A surface that mixes long, charged side chains with exposed nonpolar ones poses a double problem: a binder must cover the hydrophobic groups without stripping water from charges it cannot satisfy. The site considered here, where arginines and glutamines lie among nonpolar residues on strands and loops, belongs to an extracellular endo-alpha-(1->5)-L-arabinanase C-terminal domain-containing protein from Luteitalea. All structures were predicted, and every judgement of binding was computed from their interfaces rather than measured.

The target sequence was: MRQKLSMIAAVLAFAVASLHAADVTGKWTAQVAGRDGQTREQTFTLKADGEKLTGTTSGMQGGADVEIKDGTVKGDDIAFTVVRSFQGQEVKILYKGKVSAGEIKFTSQREGGEPREFTAKRVTS

The starting design, a 63-residue minibinder, was: SKMINRAIDDTMERIYALEYRLRMAEAELEAAGGKSPEIKAEIREIKETLQVLYPILKRLLNQ

Structure prediction before any mutation:
Amino acid sequence: MRQKLSMIAAVLAFAVASLHAADVTGKWTAQVAGRDGQTREQTFTLKADGEKLTGTTSGMQGGADVEIKDGTVKGDDIAFTVVRSFQGQEVKILYKGKVSAGEIKFTSQREGGEPREFTAKRVTS
Amino acid sequence: SKMINRAIDDTMERIYALEYRLRMAEAELEAAGGKSPEIKAEIREIKETLQVLYPILKRLLNQ
């Protein structure tokens, strides 16, 4: 982003990118519906470092938090992978999100599965 | 296929729910000092069901 831009263009592009992508860092919570119609809370603790996104999400079933993998930030778009394990069998779930005014509109999808949409809200504290 | 992917997702959701119930039941047993036959029976039943579901998920994922 900051590379090879003129000074004026670099300042404007940096300011716009910072304002648009600025604040994904933090804690987020969502109520995610299961197939039984019950919702379950899923939390995300995210940290943006340039275009790299790191962090954790809540474990399934109240287990330990799971690190996200391959996290990216590009403008207000984020993406990352979560690997879940079922007795040694690993399943990859791709998350894509659009960040706006205190919320992230997520899509999550296992390869070959149906996409699931949900909205996360920033946890203020 | 759509049928196999639906079976994968359904099986995963069943496992998720049972694993959650298992953790809750194990915490309740700990709070009861390890001495509740009813909670022990629930834990055993959940574990037996999971022992069936995990191989099913593995087969579906590796078809």
């Amino acid at each position: 982003m900051r590379q090879k831009l003129s000074m004026i263009a670099a300042v404007l592009a940096f300011a716009v990118a910072s304002l648009h992508a600025a604040d994904v860092t933090g804690k987020w919570t969502a109520q995610v519906a299961g197939r039984d119609g019950q919702t379950r809370e899923q939390t995300f603790t995210l940290k943006a470092d340039g275009e790299k996104l790191t962090g954790t999400t809540s474990g399934m079933q109240g287990g330990a938090d799971v690190e996200i993998k391959d996290g990216t930030v590009k403008g207000d778009d984020i993406a990352f992978t979560v690997v879940r394990s079922f007795q040694g069998q690993e399943v990859k779930i791709l998350y894509k999100g659009k960040v706006s005014a205190g919320e992230i509109k997520f899509t999550s999808q296992r390869e070959g599965g149906e996409p699931r949409e949900f909205t996360a809200k920033r946890v203020t504290s | 296929s759509k049928m196999i992917n639906r079976a994968i997702d359904d099986t995963m959701e069943r496992i998720y729910a049972l694993e959650y119930r298992l953790r809750m039941a194990e915490a309740e047993l700990e709070a009861a000092g390890g001495k509740s036959p009813e909670i022990k029976a629930e834990i055993r039943e959940i574990k037996e069901t999971l022992q069936v579901l995990y191989p099913i998920l593995k087969r579906l994922l590796n078809q």

Two binder helices faced the site. The first ran from target R110 and R35 past F86 to the loop carrying M60 and Q61, while the second lay against target F86, Q87, Q89 and V91. Each variant was made from, and compared with, the best design up to that point, termed the parent sequence.

With D9S, K58A and N62E in place, predicted binding was weaker than for the parent sequence. Binder D9, on the first helix, had formed a salt bridge with target R110, whereas serine only grazed target R35. On the second helix, A58 still met target Q89, but E62 made no lasting contact. The lost charge pair was the likeliest cause, although it was not tested alone, and the variant was discarded.

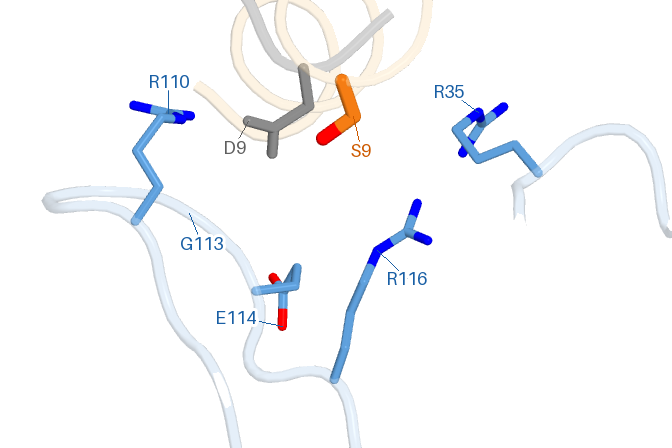
D9S is shown with the old side chain in gray, the new one in orange, and target residues including R35 and R110 in blue. The close-ups each come from a single predicted structure, whose polar contacts are dashed; a bond that most other predictions lack is treated as absent in the text.

Where D10P, Y16L and L61H were made, computed affinity fell steeply. In the parent sequence, D10 paired with target R35, Y16 lay against target M60 and F86, and L61 covered target Q89 and V91. The variant could not be placed reliably and was dropped. Proline disrupts helices, leucine offers less surface than tyrosine, and histidine is more polar than leucine, so any of the three could have contributed.

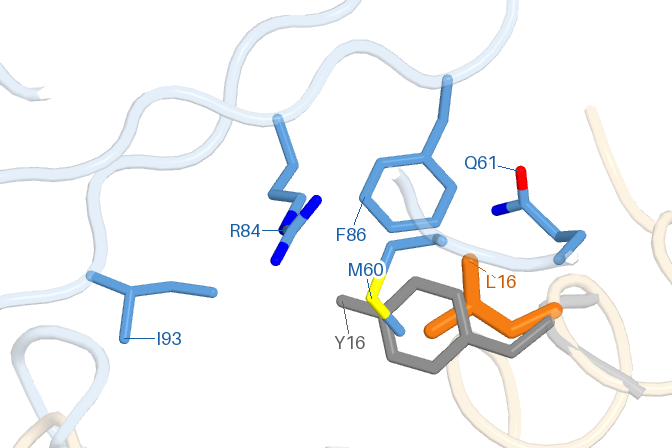
Y16L is shown near target M60, R84 and F86, with the variant laid onto the parent's pose.

N5Q left predicted binding basically where it was. Near the start of the first helix, glutamine kept asparagine's hydrogen bonds to target R110 and its contact with target G112, but lost the bond to the G112 backbone. That bond appeared dispensable, yet the longer amide offered no gain, and N5 was retained.

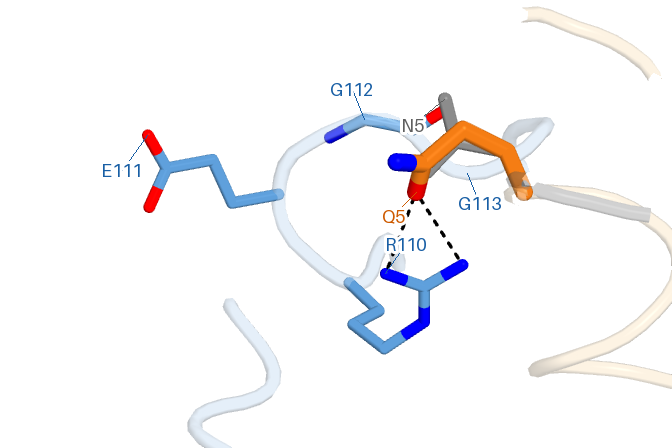
N5Q is shown beside target R110 and G112.

In the D9W, M12A and I15M variant, modelled recognition of the target was far poorer than in the parent sequence. Tryptophan removed the charge that had paired with target R110, alanine cut away a side chain spanning target F86, V91 and R110, and methionine replaced an isoleucine resting on F86. No dependable binding geometry emerged to distinguish these effects, and none of the mutations was kept.

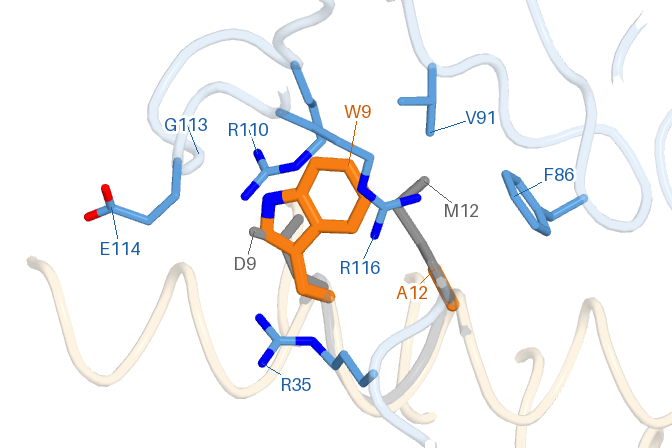
D9W and M12A are shown near target F86, V91 and R110, superimposed on the parent's pose.

The Y54H variant's affinity was predicted to stay level with that of the parent sequence. From the second helix, histidine leaned on target F86 and Q87 as tyrosine had, suggesting that either flat ring could serve in this background. Tyrosine remained.

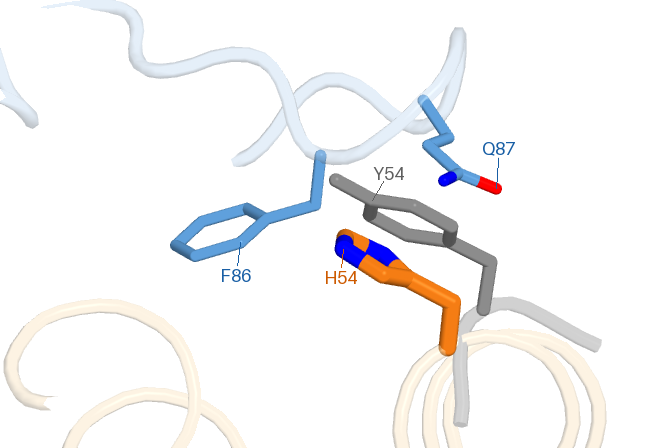
Y54H is shown with target F86 and Q87.

In the case of E19D, affinity was expected to increase. Glutamate, on the first helix, had touched and hydrogen-bonded to target Q61. Aspartate, one methylene shorter, bonded to the backbone of that residue and also contacted target M60. Elsewhere, binder Y16 reached target R40, Y20 reached target E41, and Y54 gained a hydrogen bond to target Q61, while binder E13 and R23 gave up some contacts. The shorter acid may have let the helix settle differently against the loop in this background. This variant became the parent sequence.

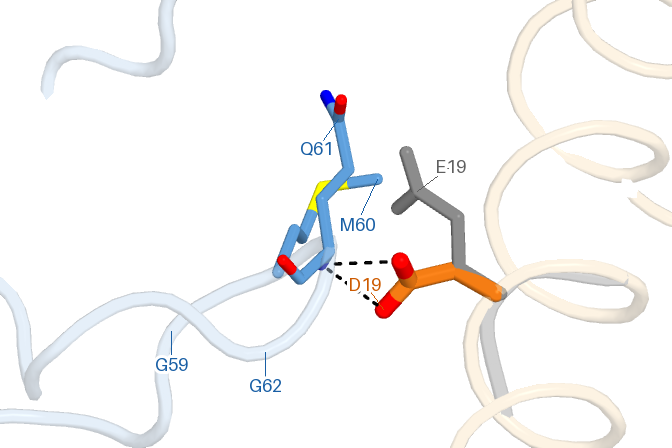
E19D is shown beside target M60 and Q61, with the old binder laid onto the new pose.

With R14D in place, modelled binding was stronger than for the parent sequence. Arginine at this first-helix position had no steady partner, whereas aspartate formed a salt bridge with target R35. Reversing the charge plausibly turned an unhelpful neighbour of that arginine into an attractive one. R14D was carried forward alongside E19D.

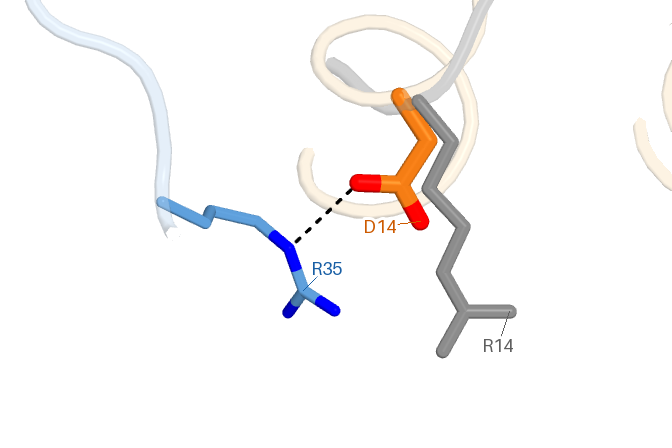
R14D is shown with target R35.

Where E13H was made, predicted affinity was preserved. Binder E13 had lain against target R35 and R116, forming a salt bridge with the latter. Histidine retained contact with R116 and hydrogen-bonded to it, while binder M12 gained contact with target R110. A neutral polar group thus seemed adequate here, but the parent sequence stood.

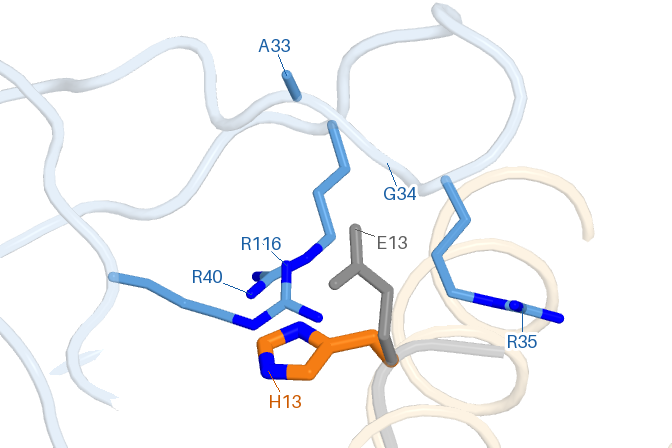
E13H is shown among target R35, R40 and R116.

R23Y pushed computed binding downward. Binder R23, farther along the first helix, had hydrogen-bonded to the backbone of target G59, and tyrosine instead rested on target Q61 and G62. Binder Y16 gained a hydrogen bond to target R84, but Y20 lost target E41 and Y54 lost target Q61. The ring apparently could not make up for the backbone bond and these neighbouring contacts, so arginine stayed.

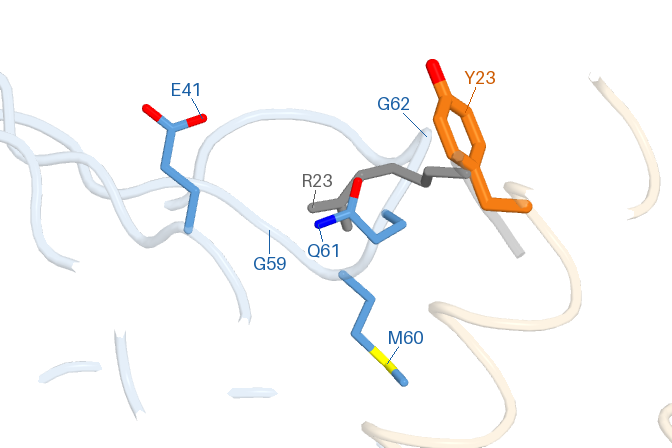
R23Y is shown beside target G59, Q61 and G62.

In the I8M, E13D and D19E variant, predicted recognition was poorer than in the parent sequence. Binder M8 still touched target R110, and D13 kept the salt bridge to target R116, though it no longer packed against it. E19 exchanged the backbone bond to target Q61 for a salt bridge with target R84, and binder Y54 also lost Q61. A looser hold on that loop or the shorter reach at position 13 may have mattered. The variant was set aside.

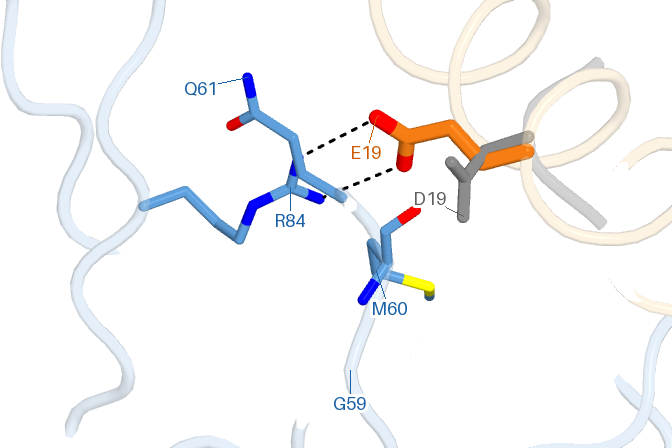
D19E is shown with target M60, Q61 and R84.

The affinity of the E13Q, D19E and N62M variant was computed to remain about level with that of the parent sequence, which was kept. Binder Q13 contacted target R35 and R116 without a salt bridge, and E19 again turned to target R84. Near the binder's C-terminus, M62 settled against target Q89, which asparagine had only brushed. Glutamate at position 19 was therefore tolerable in some combinations, perhaps because added packing offset it.

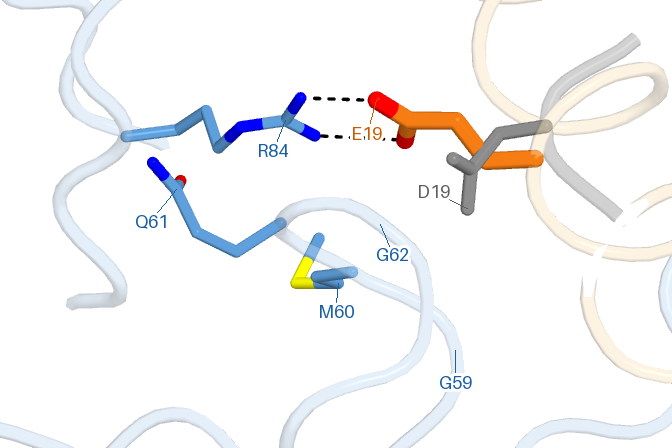
D19E is shown near target R84 and the loop from G59 to G62.

On introduction of D9N, D14E and K58Y, affinity was expected to decrease sharply. The mutations neutralised the binder's partner for target R110, lengthened a partner for target R35, and put a ring where lysine had met target Q89. The model gave no trustworthy complex, so the new contacts were unknown. Loss of the position 9 charge was again a suspect, and the variant was rejected.

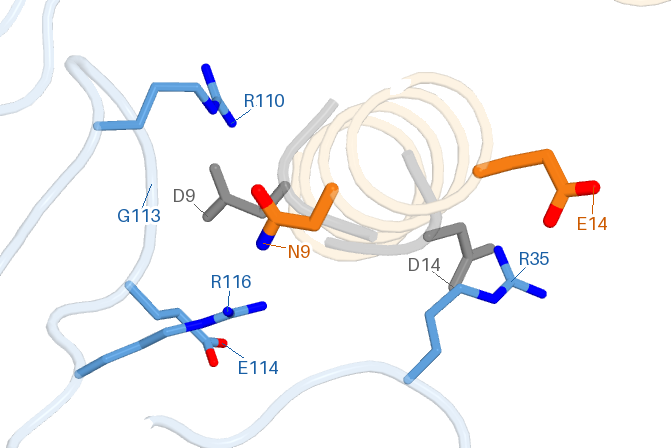
D9N and D14E are shown near target R35 and R110, with the variant overlaid on the parent's pose.

With I4L, Y16F and L57M in place, predicted binding was stronger than for the parent sequence. Binder position 4 had no stable contact before or after, and M57 lay on target F86 as leucine had. F16 kept target R40, M60 and R84 but exchanged F86 for I93. Binder E13 added a salt bridge to target R40, P55 reached target Q87, and M12 shifted from target V91 to R110, while Y54 lost its hydrogen bond to target Q61. Removing the hydroxyl may have suited the ring to a nonpolar recess, although no mutation could be credited alone. All three entered the parent sequence.

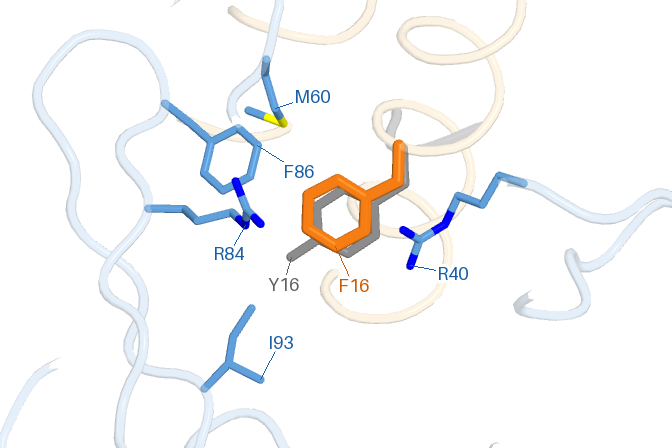
Y16F is shown among target R40, M60, R84, F86 and I93.

Where D9Q, F16Y and D19N were made, modelled affinity dropped markedly. Binder Q9 only skimmed target R110 and R116, having lost both the salt bridge and a hydrogen bond to the backbone of target E114. Y16 no longer reached target R40 or I93, and N19 touched target Q61 without bonding to its backbone. Three conservative-looking changes thus eroded contacts along the first helix, two of them by removing negative charge opposite a basic surface. None was retained.

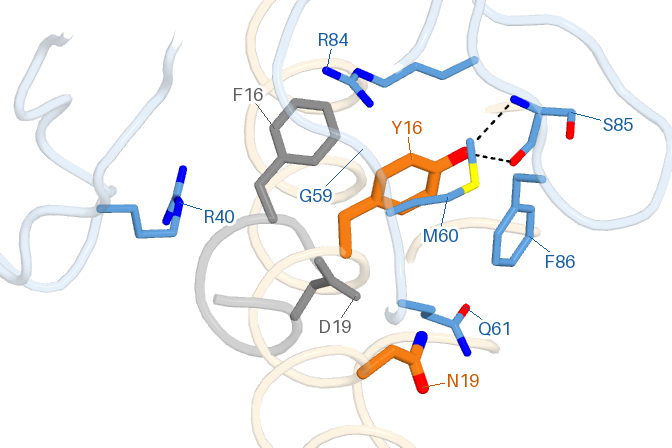
F16Y and D19N are shown with target R40, M60, Q61 and R84.

Together, N5H, M57G and L61W drove predicted binding far downward. Binder N5 had hydrogen-bonded to target R110 and G112, while M57 and L61 both covered target F86. Glycine removes packing surface and destabilises helices, and tryptophan may have been too large, but without a credible placement these explanations remained conjecture. The parent sequence was unchanged.

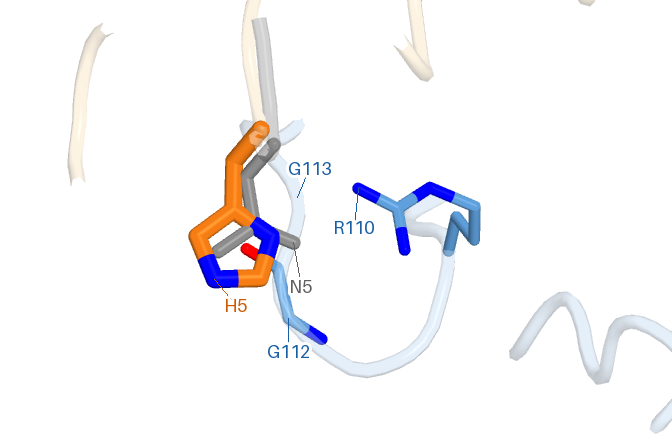
N5H is shown near target R110 and G112, superimposed on the parent's pose.

In the E13Q, E42K and P55A variant, computed recognition was about equal to that of the parent sequence. Binder Q13 replaced salt bridges to target R40 and R116 with a hydrogen bond to R116, again suggesting that this position did not need a charge. On the second helix, position 42 stayed out of the interface, and A55 barely reached target Q87, on which proline had rested. The variant was not adopted.

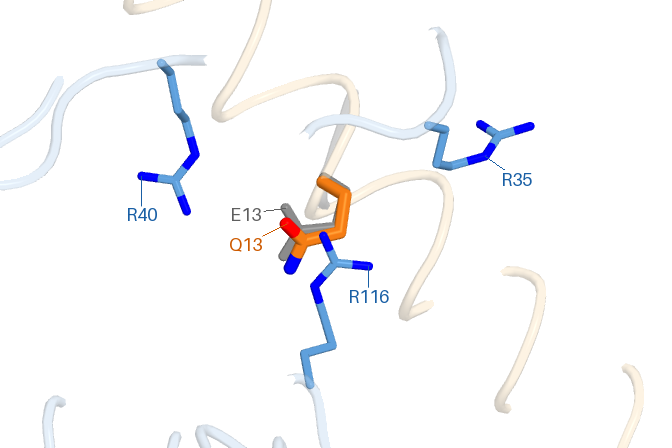
E13Q is shown with target R35, R40 and R116.

The Y20K variant's affinity was predicted to sink far below that of the parent sequence. Tyrosine on the first helix had spanned target R40 and E41, whereas lysine touched only R40. Binder M12 also lost target R110, and F16 lost target I93. Replacing a broad ring with a flexible cation beside an arginine probably both reduced packing and introduced repulsion. Y20 was kept.

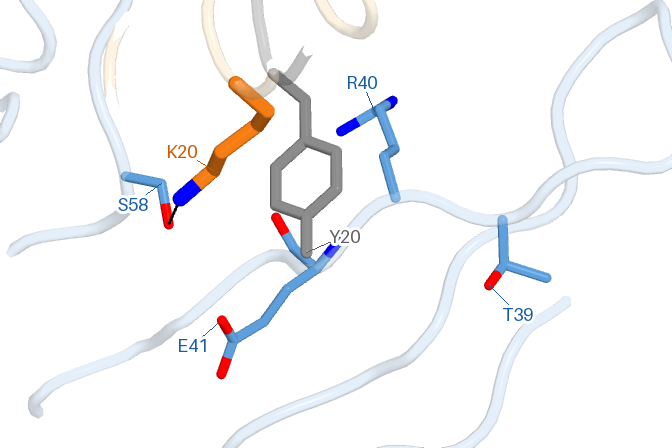
Y20K is shown beside target T39, R40 and E41.

In the case of N5D, I8W and N62Q, affinity was expected to decrease greatly. Binder N5 and I8 had both engaged target R110, and N62 had touched target Q89. No reliable arrangement was found for the variant, which was discarded. An acid near R110 might have seemed attractive, but aspartate lacks asparagine's side-chain hydrogen-bond donor, and tryptophan may have crowded the same region.

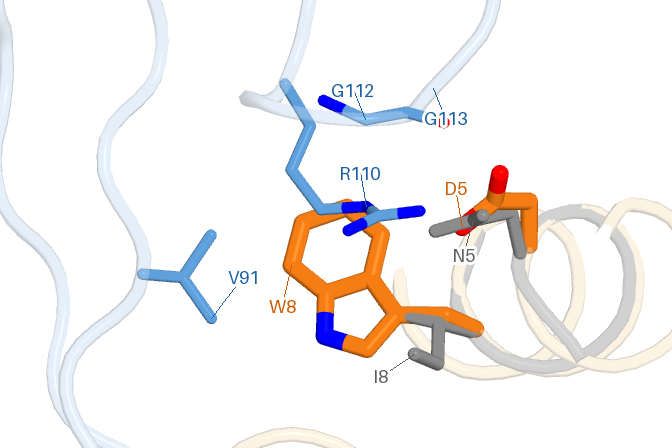
N5D and I8W are shown near target V91, R110 and G112, with the variant laid onto the parent's pose.

With I15Y, F16Q and N62H in place, modelled binding was much weaker than for the parent sequence. The mutations enlarged a side chain resting on target F86, put a polar amide in place of the ring that met target M60 and I93, and altered the residue facing target Q89. Disruption of the nonpolar centre was a reasonable inference, though the complex was too uncertain to show it. The mutations were not taken up.

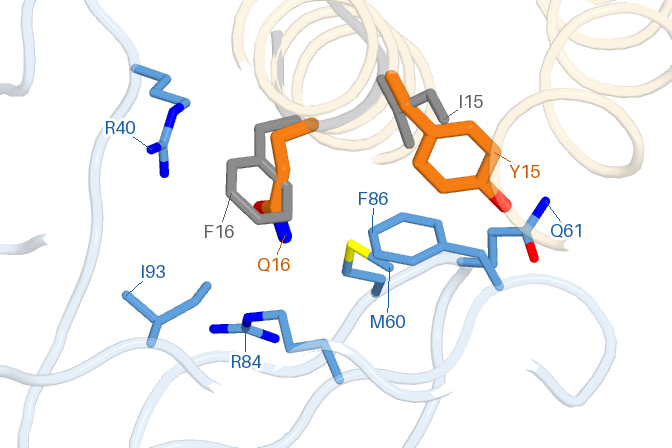
F16Q and I15Y are shown near target M60, F86 and I93, overlaid on the parent's pose.

The best design overall carried I4L, R14D, Y16F, E19D and L57M. It was predicted to bind far better than the starting design, and its interface was modelled with confidence.

Its sequence was: SKMLNRAIDDTMEDIFALDYRLRMAEAELEAAGGKSPEIKAEIREIKETLQVLYPIMKRLLNQ

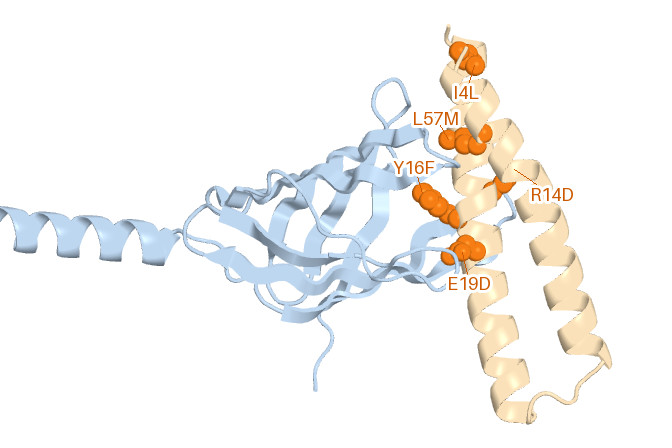
The whole final complex is shown with the target in pale blue, the binder in pale orange, and side chains that differ from the start as orange spheres.

Taken together, the predictions favored a binder with a nonpolar centre bordered by well-placed acids. Binder M12, I15, M57 and L61 gathered around target F86, while F16 reached target M60 and I93. Around them, the preferred residues were aspartates at position 9 for target R110, at positions 10 and 14 for target R35, and, less strictly, at position 19 for the backbone of target Q61. Single mutations supported tyrosine over lysine at position 20, against target R40 and E41, and arginine over tyrosine at position 23, facing the target G59 backbone. There was more latitude at binder position 5, which accepted either amide, at 13, which accepted histidine or glutamine, and at 54, which accepted histidine.

The predictions argued against placing positive charge beside the target's arginines. They also disfavored removing the acid at position 9, shrinking the central hydrophobic residues or making them polar, and introducing proline, glycine or tryptophan along the contact faces, although these cautions rested on variants in which several mutations came together.